Substitutions at the interface between a minibinder and ribosomal protein uL23

The target is bacterial uL23, a protein of the large ribosomal subunit. Its binding site combines an extended stretch of chain with neighbouring helices, forming a hydrophobic surface bordered by charged side chains. The binder is a 63-residue miniprotein that lays two helices across this surface.

Target sequence: MKDPRTIILKPVISEKAMMLKEKNNQVTFWVAPDANKIEIKKAVETLFDVKVEKVQTIRVKGKPKRMGRFEGRRPLRKKAIVRLAPGHNIEIFEAV

Starting binder sequence: DEKEERRRRYIRILRELIKQLERLIKRLEENGGDGEASEKEAIIIELTIDLIIDVIALIAKAQ

Folding the sequences together gives this model.
């Protein structure tokens, strides 16, 4: 099993992400760009001890970013929208 | 006003995340010698801190 830290990078919070959680029991993460749906599902289930029903992935182009003289483009990013099985939740997203 | 309602909502979320972080720290202390359990708790704590930072940024934008 790959280390979940190499797959699940950061949670996503936004108005849309909060709505998905409330409406569909879906939580959103930034994930490794090369992670597939099976790897993401296993990582979430292992890390949070929940059952995942479905994973959707969205590829997102990196924003141009200026940091002084170190101008560059952030790498391609991937979001995963993870639907939890009924009766399952991830505690950190319950605050939302 | 719409901005103020968002700001209050984000502050409420921040408070709940801080409570969650406190619970996670207690679990980490209780699991001290269990390497796998401590590893998972540390990852979840990192994700919680990332979420807190993002919520703080949202509060700043709502002003």
């Amino acid at each position: 099993m790959k280390d979940p830290r190499t797959i699940i990078l950061k949670p996503v919070i936004s108005e849309k992400a909060m709505m998905l959680k409330e409406k569909n029991n879906q939580v959103t993460f930034w994930v490794a760009p090369d992670a597939n749906k099976i790897e993401i599902k296993k990582a979430v289930e292992t890390l949070f001890d929940v059952k995942v029903e479905k994973v959707q992935t969205i590829r997102v182009k990196g924003k141009p970013k200026r940091m002084g003289r170190f101008e560059g483009r952030r790498p391609l990013r991937k979001k995963a929208i993870v639907r939890l099985a009924p009766g399952h939740n991830i505690e950190i997203f319950e605050a939302v | 006003d719409e901005k103020e309602e968002r700001r209050r909502r984000y502050i409420r979320i921040l408070r709940e995340l801080i409570k969650q972080l406190e619970r996670l720290i207690k679990r980490l202390e209780e699991n001290g010698g269990d390497g796998e359990a401590s590893e998972k708790e540390a990852i979840i704590i990192e994700l919680t801190i990332d979420l807190i930072i993002d919520v703080i940024a949202l509060i700043a934008k709502a002003q």

All structures and binding effects described here are calculated, and they remain to be tested by experiment.

In the starting design, the binder's second helix rests Ile44, Leu47, Leu51 and Leu58 on a patch formed by target Ile8, Pro11, Ile13, Leu47 and Phe48. The first helix covers target Ile92, Ala95 and Val96. At the rim, binder Arg9 and Tyr10 engage target Glu15, while binder Arg27 pairs with target Glu91. Substitutions always refer to the binder, and each mutant is made from and compared with the best design so far, initially the starting design.

For p.Arg6His + p.Gln20His + p.Glu46Gln, the predicted consequence for complex formation is negligible. Binder His20 keeps the contact with target Ile92 and adds a hydrogen bond to target Glu91, while the neutral Gln46 gives up a salt bridge to target Arg5. These changes may offset each other, or each may matter little. The starting design is retained.

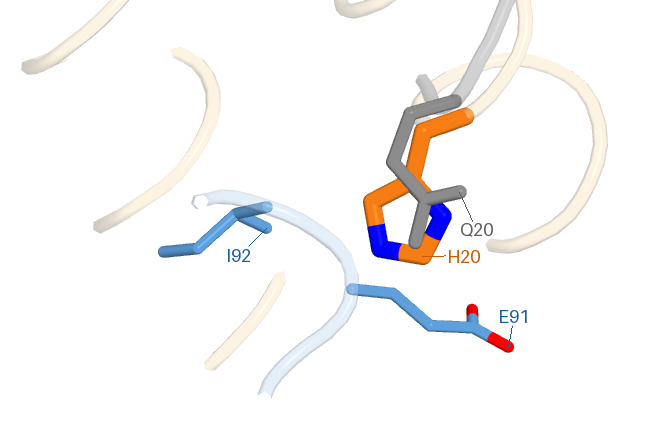
The p.Gln20His substitution beside target Glu91 and Ile92, with the old side chain in gray, the new one in orange and target residues in blue. In every panel, a dashed line is a polar contact in that particular model; a bond that most other predictions lack is treated as absent in the text.

With p.Gln20Lys + p.Lys40Ala + p.Ala42Gln, the complex is predicted to form about as readily as before. Binder residue 20 leaves target Ile92 for Glu91 and Ala95 and forms a salt bridge with target Glu94. Binder Ala40 cannot reproduce the lysine's hydrogen bond to the backbone of target Thr46 or its salt bridge to target Asp49, so those interactions appear replaceable.

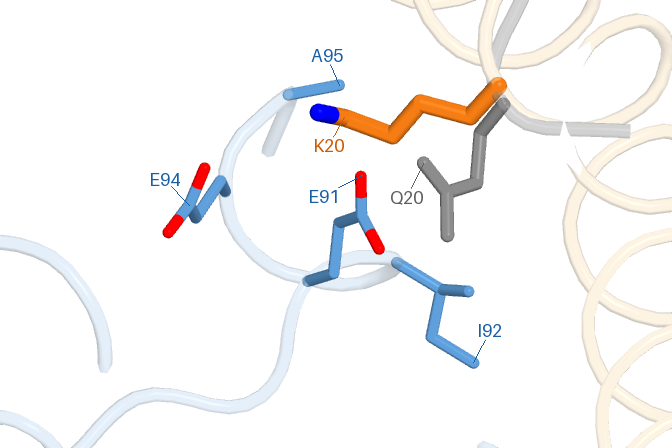
The p.Gln20Lys substitution with target Glu91, Ile92, Glu94 and Ala95.

If the binder acquires p.Arg6Tyr + p.Leu17Ala + p.Glu46Trp, the complex is expected to be less stable. The short Ala17 of the first helix hardly reaches target Ala95, and binder Trp46 offers no lasting contact in place of the salt bridge to target Arg5. Binder Arg9 and Tyr10 also lose their bonds to target Glu15, suggesting a more loosely seated first helix.

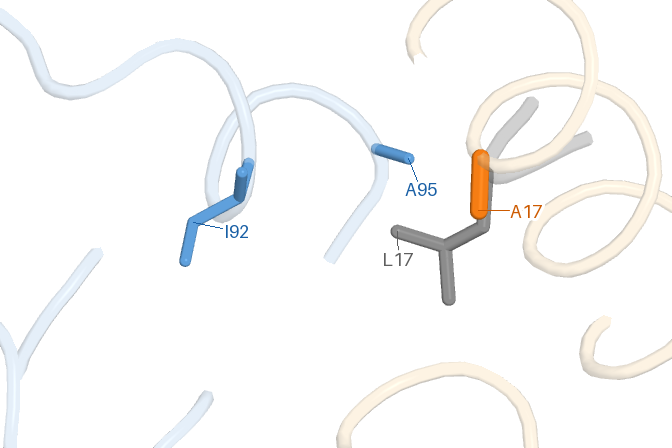
The p.Leu17Ala substitution with target Ile92 and Ala95.

The mutant p.Gln20Ile + p.Leu47Asp + p.Leu58Met is predicted to be a major setback. It yields no reliable binding geometry, so its contacts are unknown. Binder Leu47 originally lies against target Ile8 and Pro11, and the cost of burying a carboxylate on that nonpolar surface is a plausible cause.

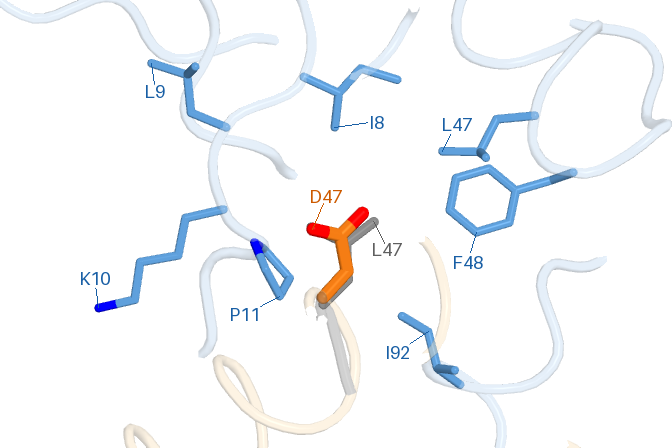
The p.Leu47Asp substitution, laid onto the earlier design's pose, with target Ile8, Leu9, Lys10, Pro11, Leu47, Phe48 and Ile92.

Carrying p.Tyr10Glu + p.Glu16Ile + p.Leu51Phe, the binder has a weaker modelled interaction than the best design so far. Its Phe51 retains the leucine's contacts with target Pro11 and Ile13 and extends to Ile92 and Phe93. However, binder Glu10 replaces a hydrogen-bond donor to target Glu15 with a like charge, and the salt bridge from binder Arg9 disappears. These losses may outweigh the wider hydrophobic contact.

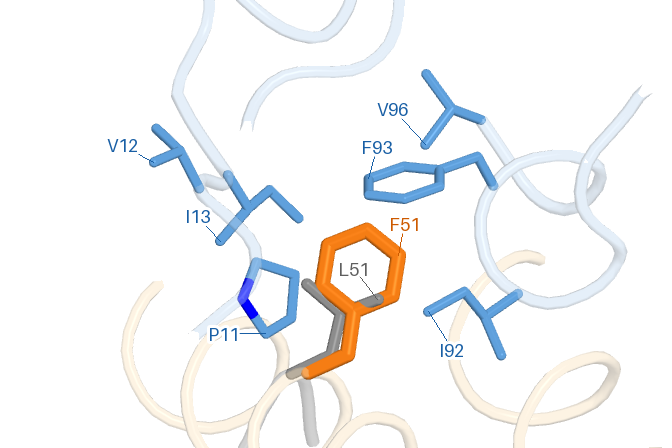
The p.Leu51Phe substitution with target Pro11, Val12, Ile13, Ile92, Phe93 and Val96.

The combination p.Arg9Lys + p.Ala42Ile + p.Glu46Asn makes essentially no difference to predicted complex formation. Binder Lys9 loses the arginine's salt bridge to target Glu15 and only grazes target Met18, while binder Asn46 lets go of target Arg5. Neither ion pair seems essential, although new contacts, such as binder Leu17 against target Ile92, may compensate.

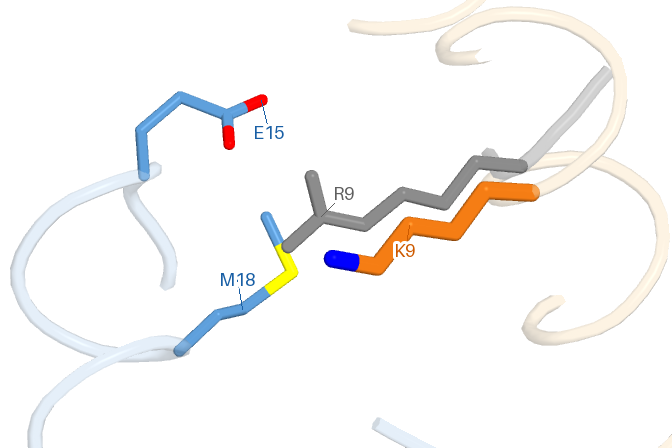
The p.Arg9Lys substitution with target Glu15 and Met18.

After p.Arg6Tyr + p.Arg27His + p.Thr48Arg, the complex is predicted to form less readily. The binder cannot be placed with certainty, leaving only its former contacts as a guide. Its Thr48 sits against target Ile92, where a long, charged arginine may fit poorly, and His27 is unlikely to preserve the salt bridge to target Glu91.

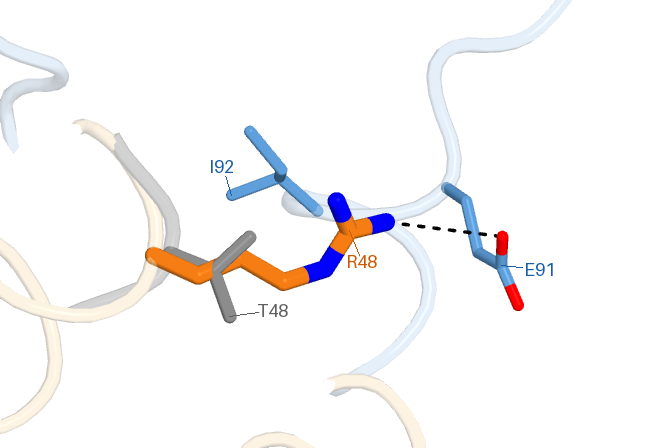
The p.Thr48Arg substitution with target Glu91 and Ile92.

Should the binder take on p.Arg9Tyr + p.Lys40Met + p.Leu58Phe, a less stable complex is expected. Binder Met40 trades the lysine's polar bonds for nonpolar contact with target Pro4 and Leu47, and binder Phe58 stays on target Ile13. Binder positions 9 and 10 both lose their bonds to target Glu15, which a new salt bridge from binder Arg6 may not make up for.

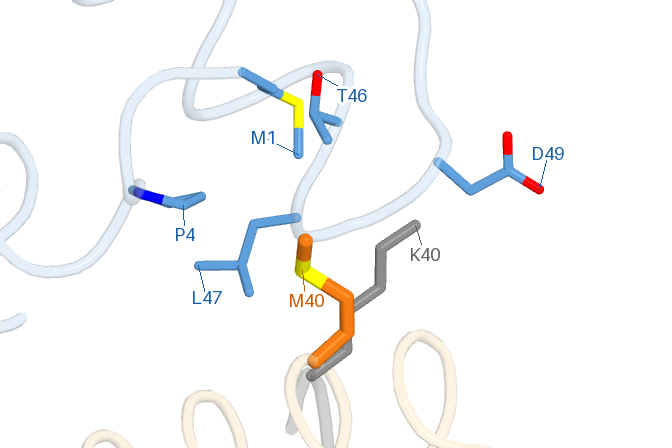
The p.Lys40Met substitution with target Met1, Pro4, Thr46, Leu47 and Asp49.

The mutant p.Ile13Val + p.Leu51Lys + p.Leu58Pro is computed to be a severe setback. No dependable arrangement of the complex emerges. Binder Lys51 would bring a charge to target Pro11 and Ile13, previously covered by leucine, and binder Pro58 could distort the second helix. Either could account for the result.

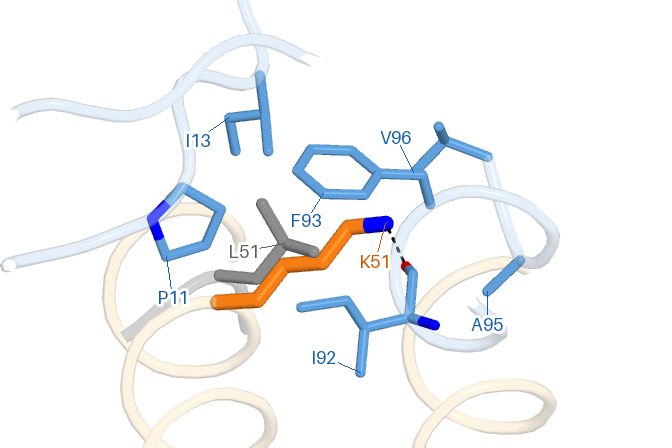
The p.Leu51Lys substitution with target Pro11, Ile13, Ile92, Phe93, Ala95 and Val96.

Bearing p.Glu16Gly + p.Leu17Phe + p.Leu58Arg, the binder is predicted to interact more weakly than the best design so far. Its Arg58 gains a hydrogen bond to the backbone of target Ile13. Binder Phe17 remains on target Ala95, but Gly16 almost loses that contact, and binder Tyr10 no longer bonds to target Glu15. A flexible glycine beside a bulky ring may unsettle the first helix.

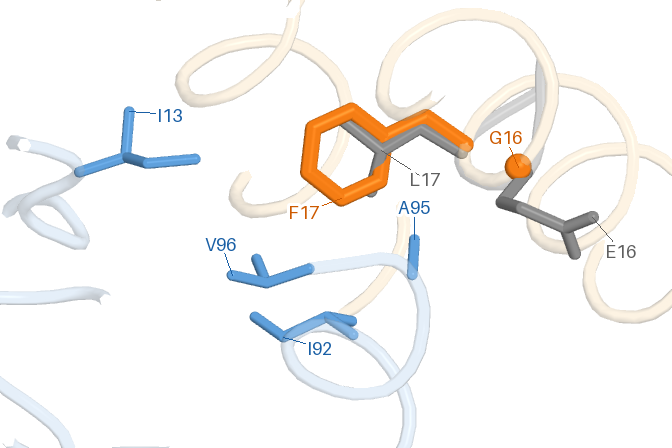
The p.Leu17Phe + p.Glu16Gly substitutions with target Ile13, Ile92, Ala95 and Val96.

For p.Ile13Leu + p.Ile43Arg + p.Leu47Val, the computed consequence is a loss in complex formation. The binder's placement is too uncertain to reveal new contacts. Its Ile43 originally touches target Arg5, which could repel an arginine, and its shorter Val47 may not reach target Ile8 and Pro11 as leucine does.

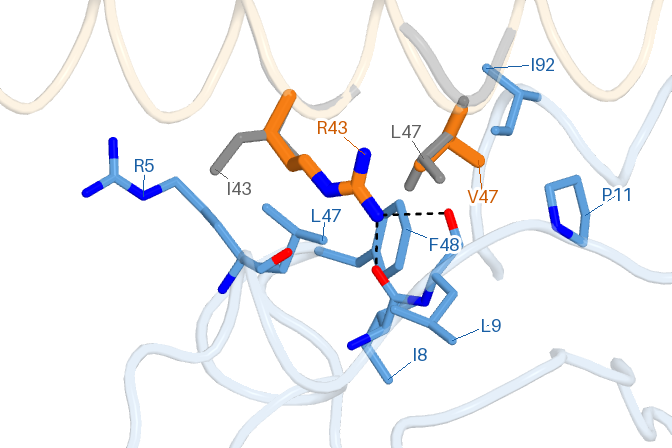
The p.Ile43Arg + p.Leu47Val substitutions with target Arg5, Ile8, Leu9, Pro11, Leu47, Phe48 and Ile92.

With p.Leu24His + p.Lys40Leu + p.Asp54Ala, the modelled complex forms about as readily as before. Binder positions 40 and 54 lose their salt bridges to target Asp49 and Lys10, respectively. Binder Leu40 still touches target Leu47, and binder Leu51 spreads to target Ile92 and Phe93, so nonpolar contact may stand in for the rim charges. The starting design remains the best design so far.

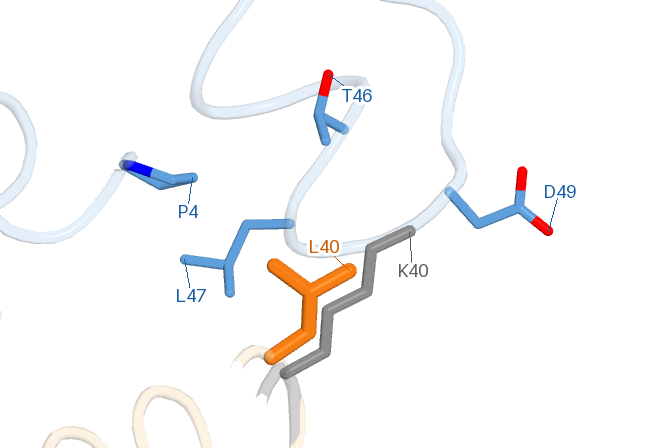
The p.Lys40Leu substitution with target Pro4, Thr46, Leu47 and Asp49.

If the binder acquires p.Glu16Arg + p.Gln20Ile + p.Glu39His, the complex is expected to be more stable. Binder Arg16 adds a hydrogen bond to the backbone of target Ala95, and binder Ile20 lays a nonpolar side chain against target Glu91 and Ile92. Binder His39 replaces a like-charge approach to target Asp3 with a hydrogen bond. Removing acids near acidic parts of the target plausibly helps, although no single substitution can be credited. All three are carried forward.

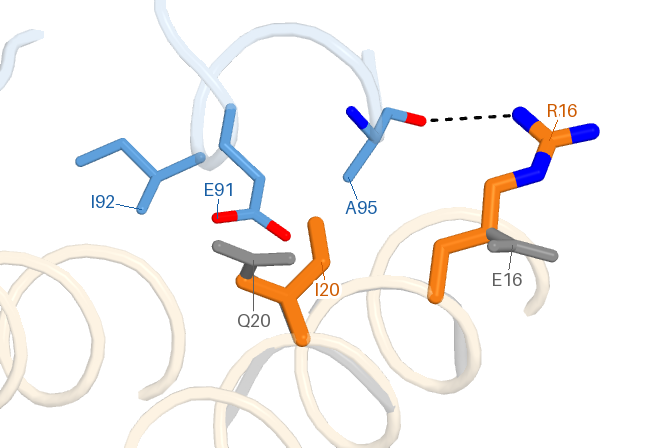
The p.Gln20Ile + p.Glu16Arg substitutions with target Glu91, Ile92 and Ala95.

On this new background, p.Arg16Lys + p.Arg27Glu + p.Asp54Leu is a predicted setback. Binder Lys16 touches target Ala95 without the arginine's hydrogen bond, and the charge reversal at binder position 27 removes the salt bridge to target Glu91. Binder Leu54 meets target Pro11 and Ile13 while binder Asp50 takes over the pairing with target Lys10, so the first-helix losses seem the likelier cause.

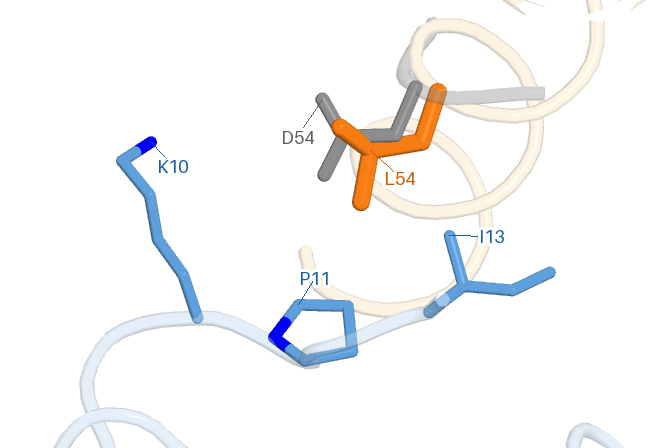
The p.Asp54Leu substitution with target Lys10, Pro11 and Ile13.

Carrying p.Arg27His + p.Lys40Leu + p.Thr48Leu, the binder roughly matches the best design so far in computed interaction strength. Salt bridges from binder positions 27 and 40 to target Glu91 and Asp49 are lost, while binder Leu48 keeps the threonine's contact with target Ile92. Tolerance of His27 here suggests that it was not the main liability when combined with Tyr6 and Arg48. These substitutions are not retained.

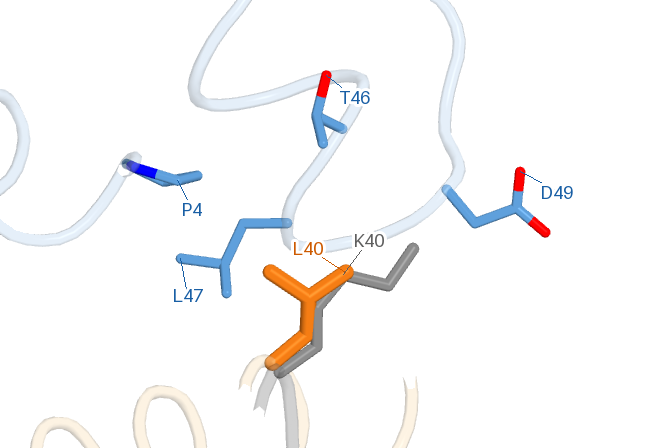
The p.Lys40Leu substitution beside target Pro4, Thr46, Leu47 and Asp49.

The combination p.Glu22Met + p.Glu36Val + p.Leu51Met has little predicted effect on complex formation and is also set aside. Binder positions 22 and 36 make no persistent contact before or after. Binder Met51 keeps target Pro11 and exchanges target Ile13 for Ile92 and Phe93, suggesting that this position accepts another flexible hydrophobic side chain.

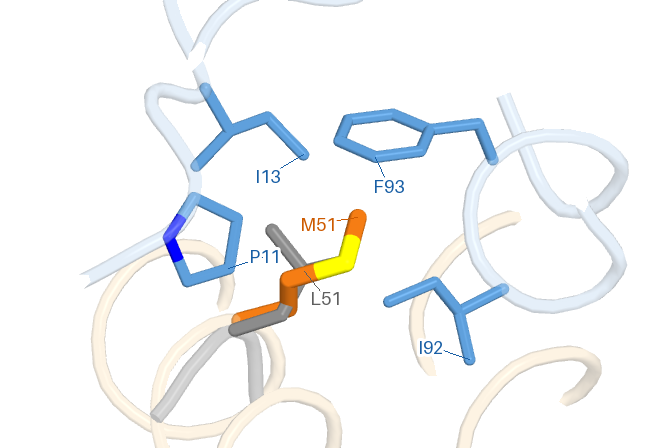
The p.Leu51Met substitution with target Pro11, Ile13, Ile92 and Phe93.

After p.Arg16Pro + p.Arg23Pro + p.Lys40Met, the complex is predicted to form far less readily. The hydrogen bond to target Ala95 disappears, as do the salt bridges from binder positions 23 and 27 to target Glu91. Proline cannot donate a backbone hydrogen bond, so disruption of the first helix is probable. Binder Met40 also loses the lysine's polar bonds, but other mutants tolerate that loss.

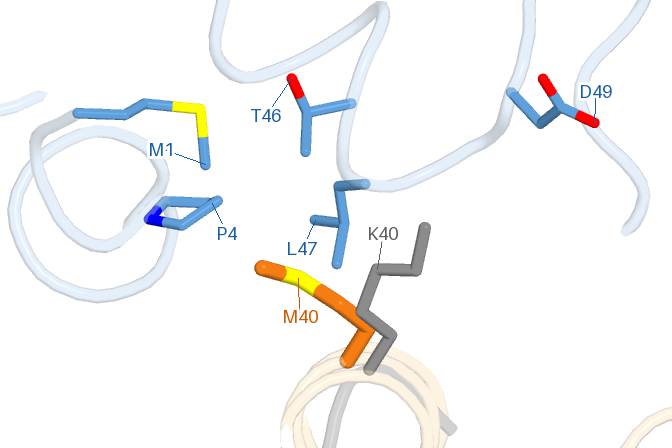
The p.Lys40Met substitution beside target Met1, Pro4, Thr46, Leu47 and Asp49.

If the binder acquires p.Ile43Thr + p.Leu47Tyr + p.Leu58Met, a more stable complex is expected. Binder Tyr47 still covers target Ile8 and Pro11, extends to target Leu47 and Phe48, and hydrogen-bonds to the backbone of target Ile8. A ring with a polar tip seems well suited to this hydrophobic patch with accessible backbone, although its effect is not isolated. Binder Met58 adds contact with target Ser14, Thr43 keeps only target Arg5, and binder His39 releases target Asp3. The three substitutions are kept.

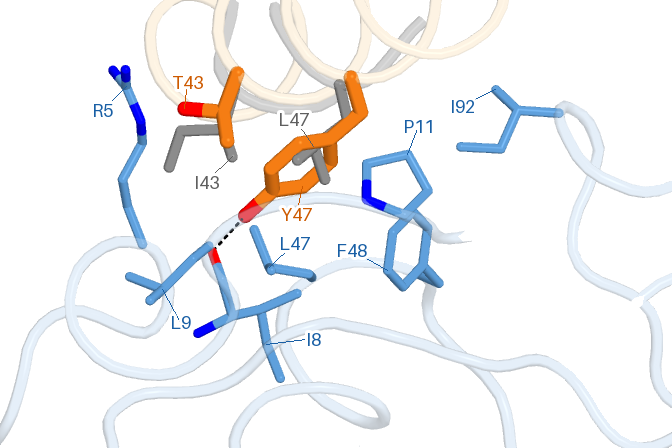
The p.Leu47Tyr + p.Ile43Thr substitutions with target Arg5, Ile8, Leu9, Pro11, Leu47, Phe48 and Ile92.

The best design overall therefore carries p.Glu16Arg + p.Gln20Ile + p.Glu39His + p.Ile43Thr + p.Leu47Tyr + p.Leu58Met. It is predicted to be far better than the starting design, and its interface is modelled with confidence.

Final binder sequence: DEKEERRRRYIRILRRLIKILERLIKRLEENGGDGEASHKEATIIEYTIDLIIDVIAMIAKAQ

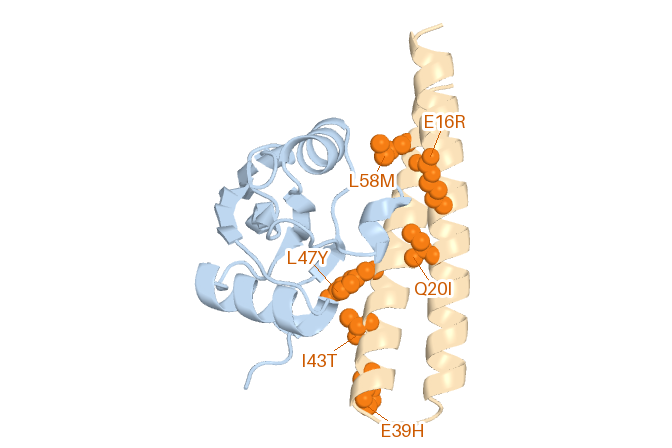
The whole final complex, with the target in pale blue, the binder in pale orange and side chains that differ from the start as orange spheres.

The predictions favour a binder whose second helix presents an uncharged, largely hydrophobic centre. This means tyrosine at position 47 against target Ile8, Pro11, Leu47 and Phe48, leucine or methionine at 51 over target Pro11 and Ile92, and nonpolar side chains at 44, 55 and 58 to cover target Phe48 and Ile13. On the first helix, they favour aliphatic residues at 13, 17 and 20 around target Ala95, Arg16 bonding to that residue's backbone, and arginines at 23 and 27 facing target Glu91. Binder Tyr10 appears worth keeping, since every mutant seen to lose its hydrogen bond to target Glu15 is predicted to bind more weakly.

Salt bridges from binder positions 9, 27, 40, 46 and 54 appear more negotiable. Although each substitution is seen only in combination, the predictions disfavour charges at binder positions 47, 48 and 51, shortened side chains at 17 and 47, and proline or glycine within the contacting helices.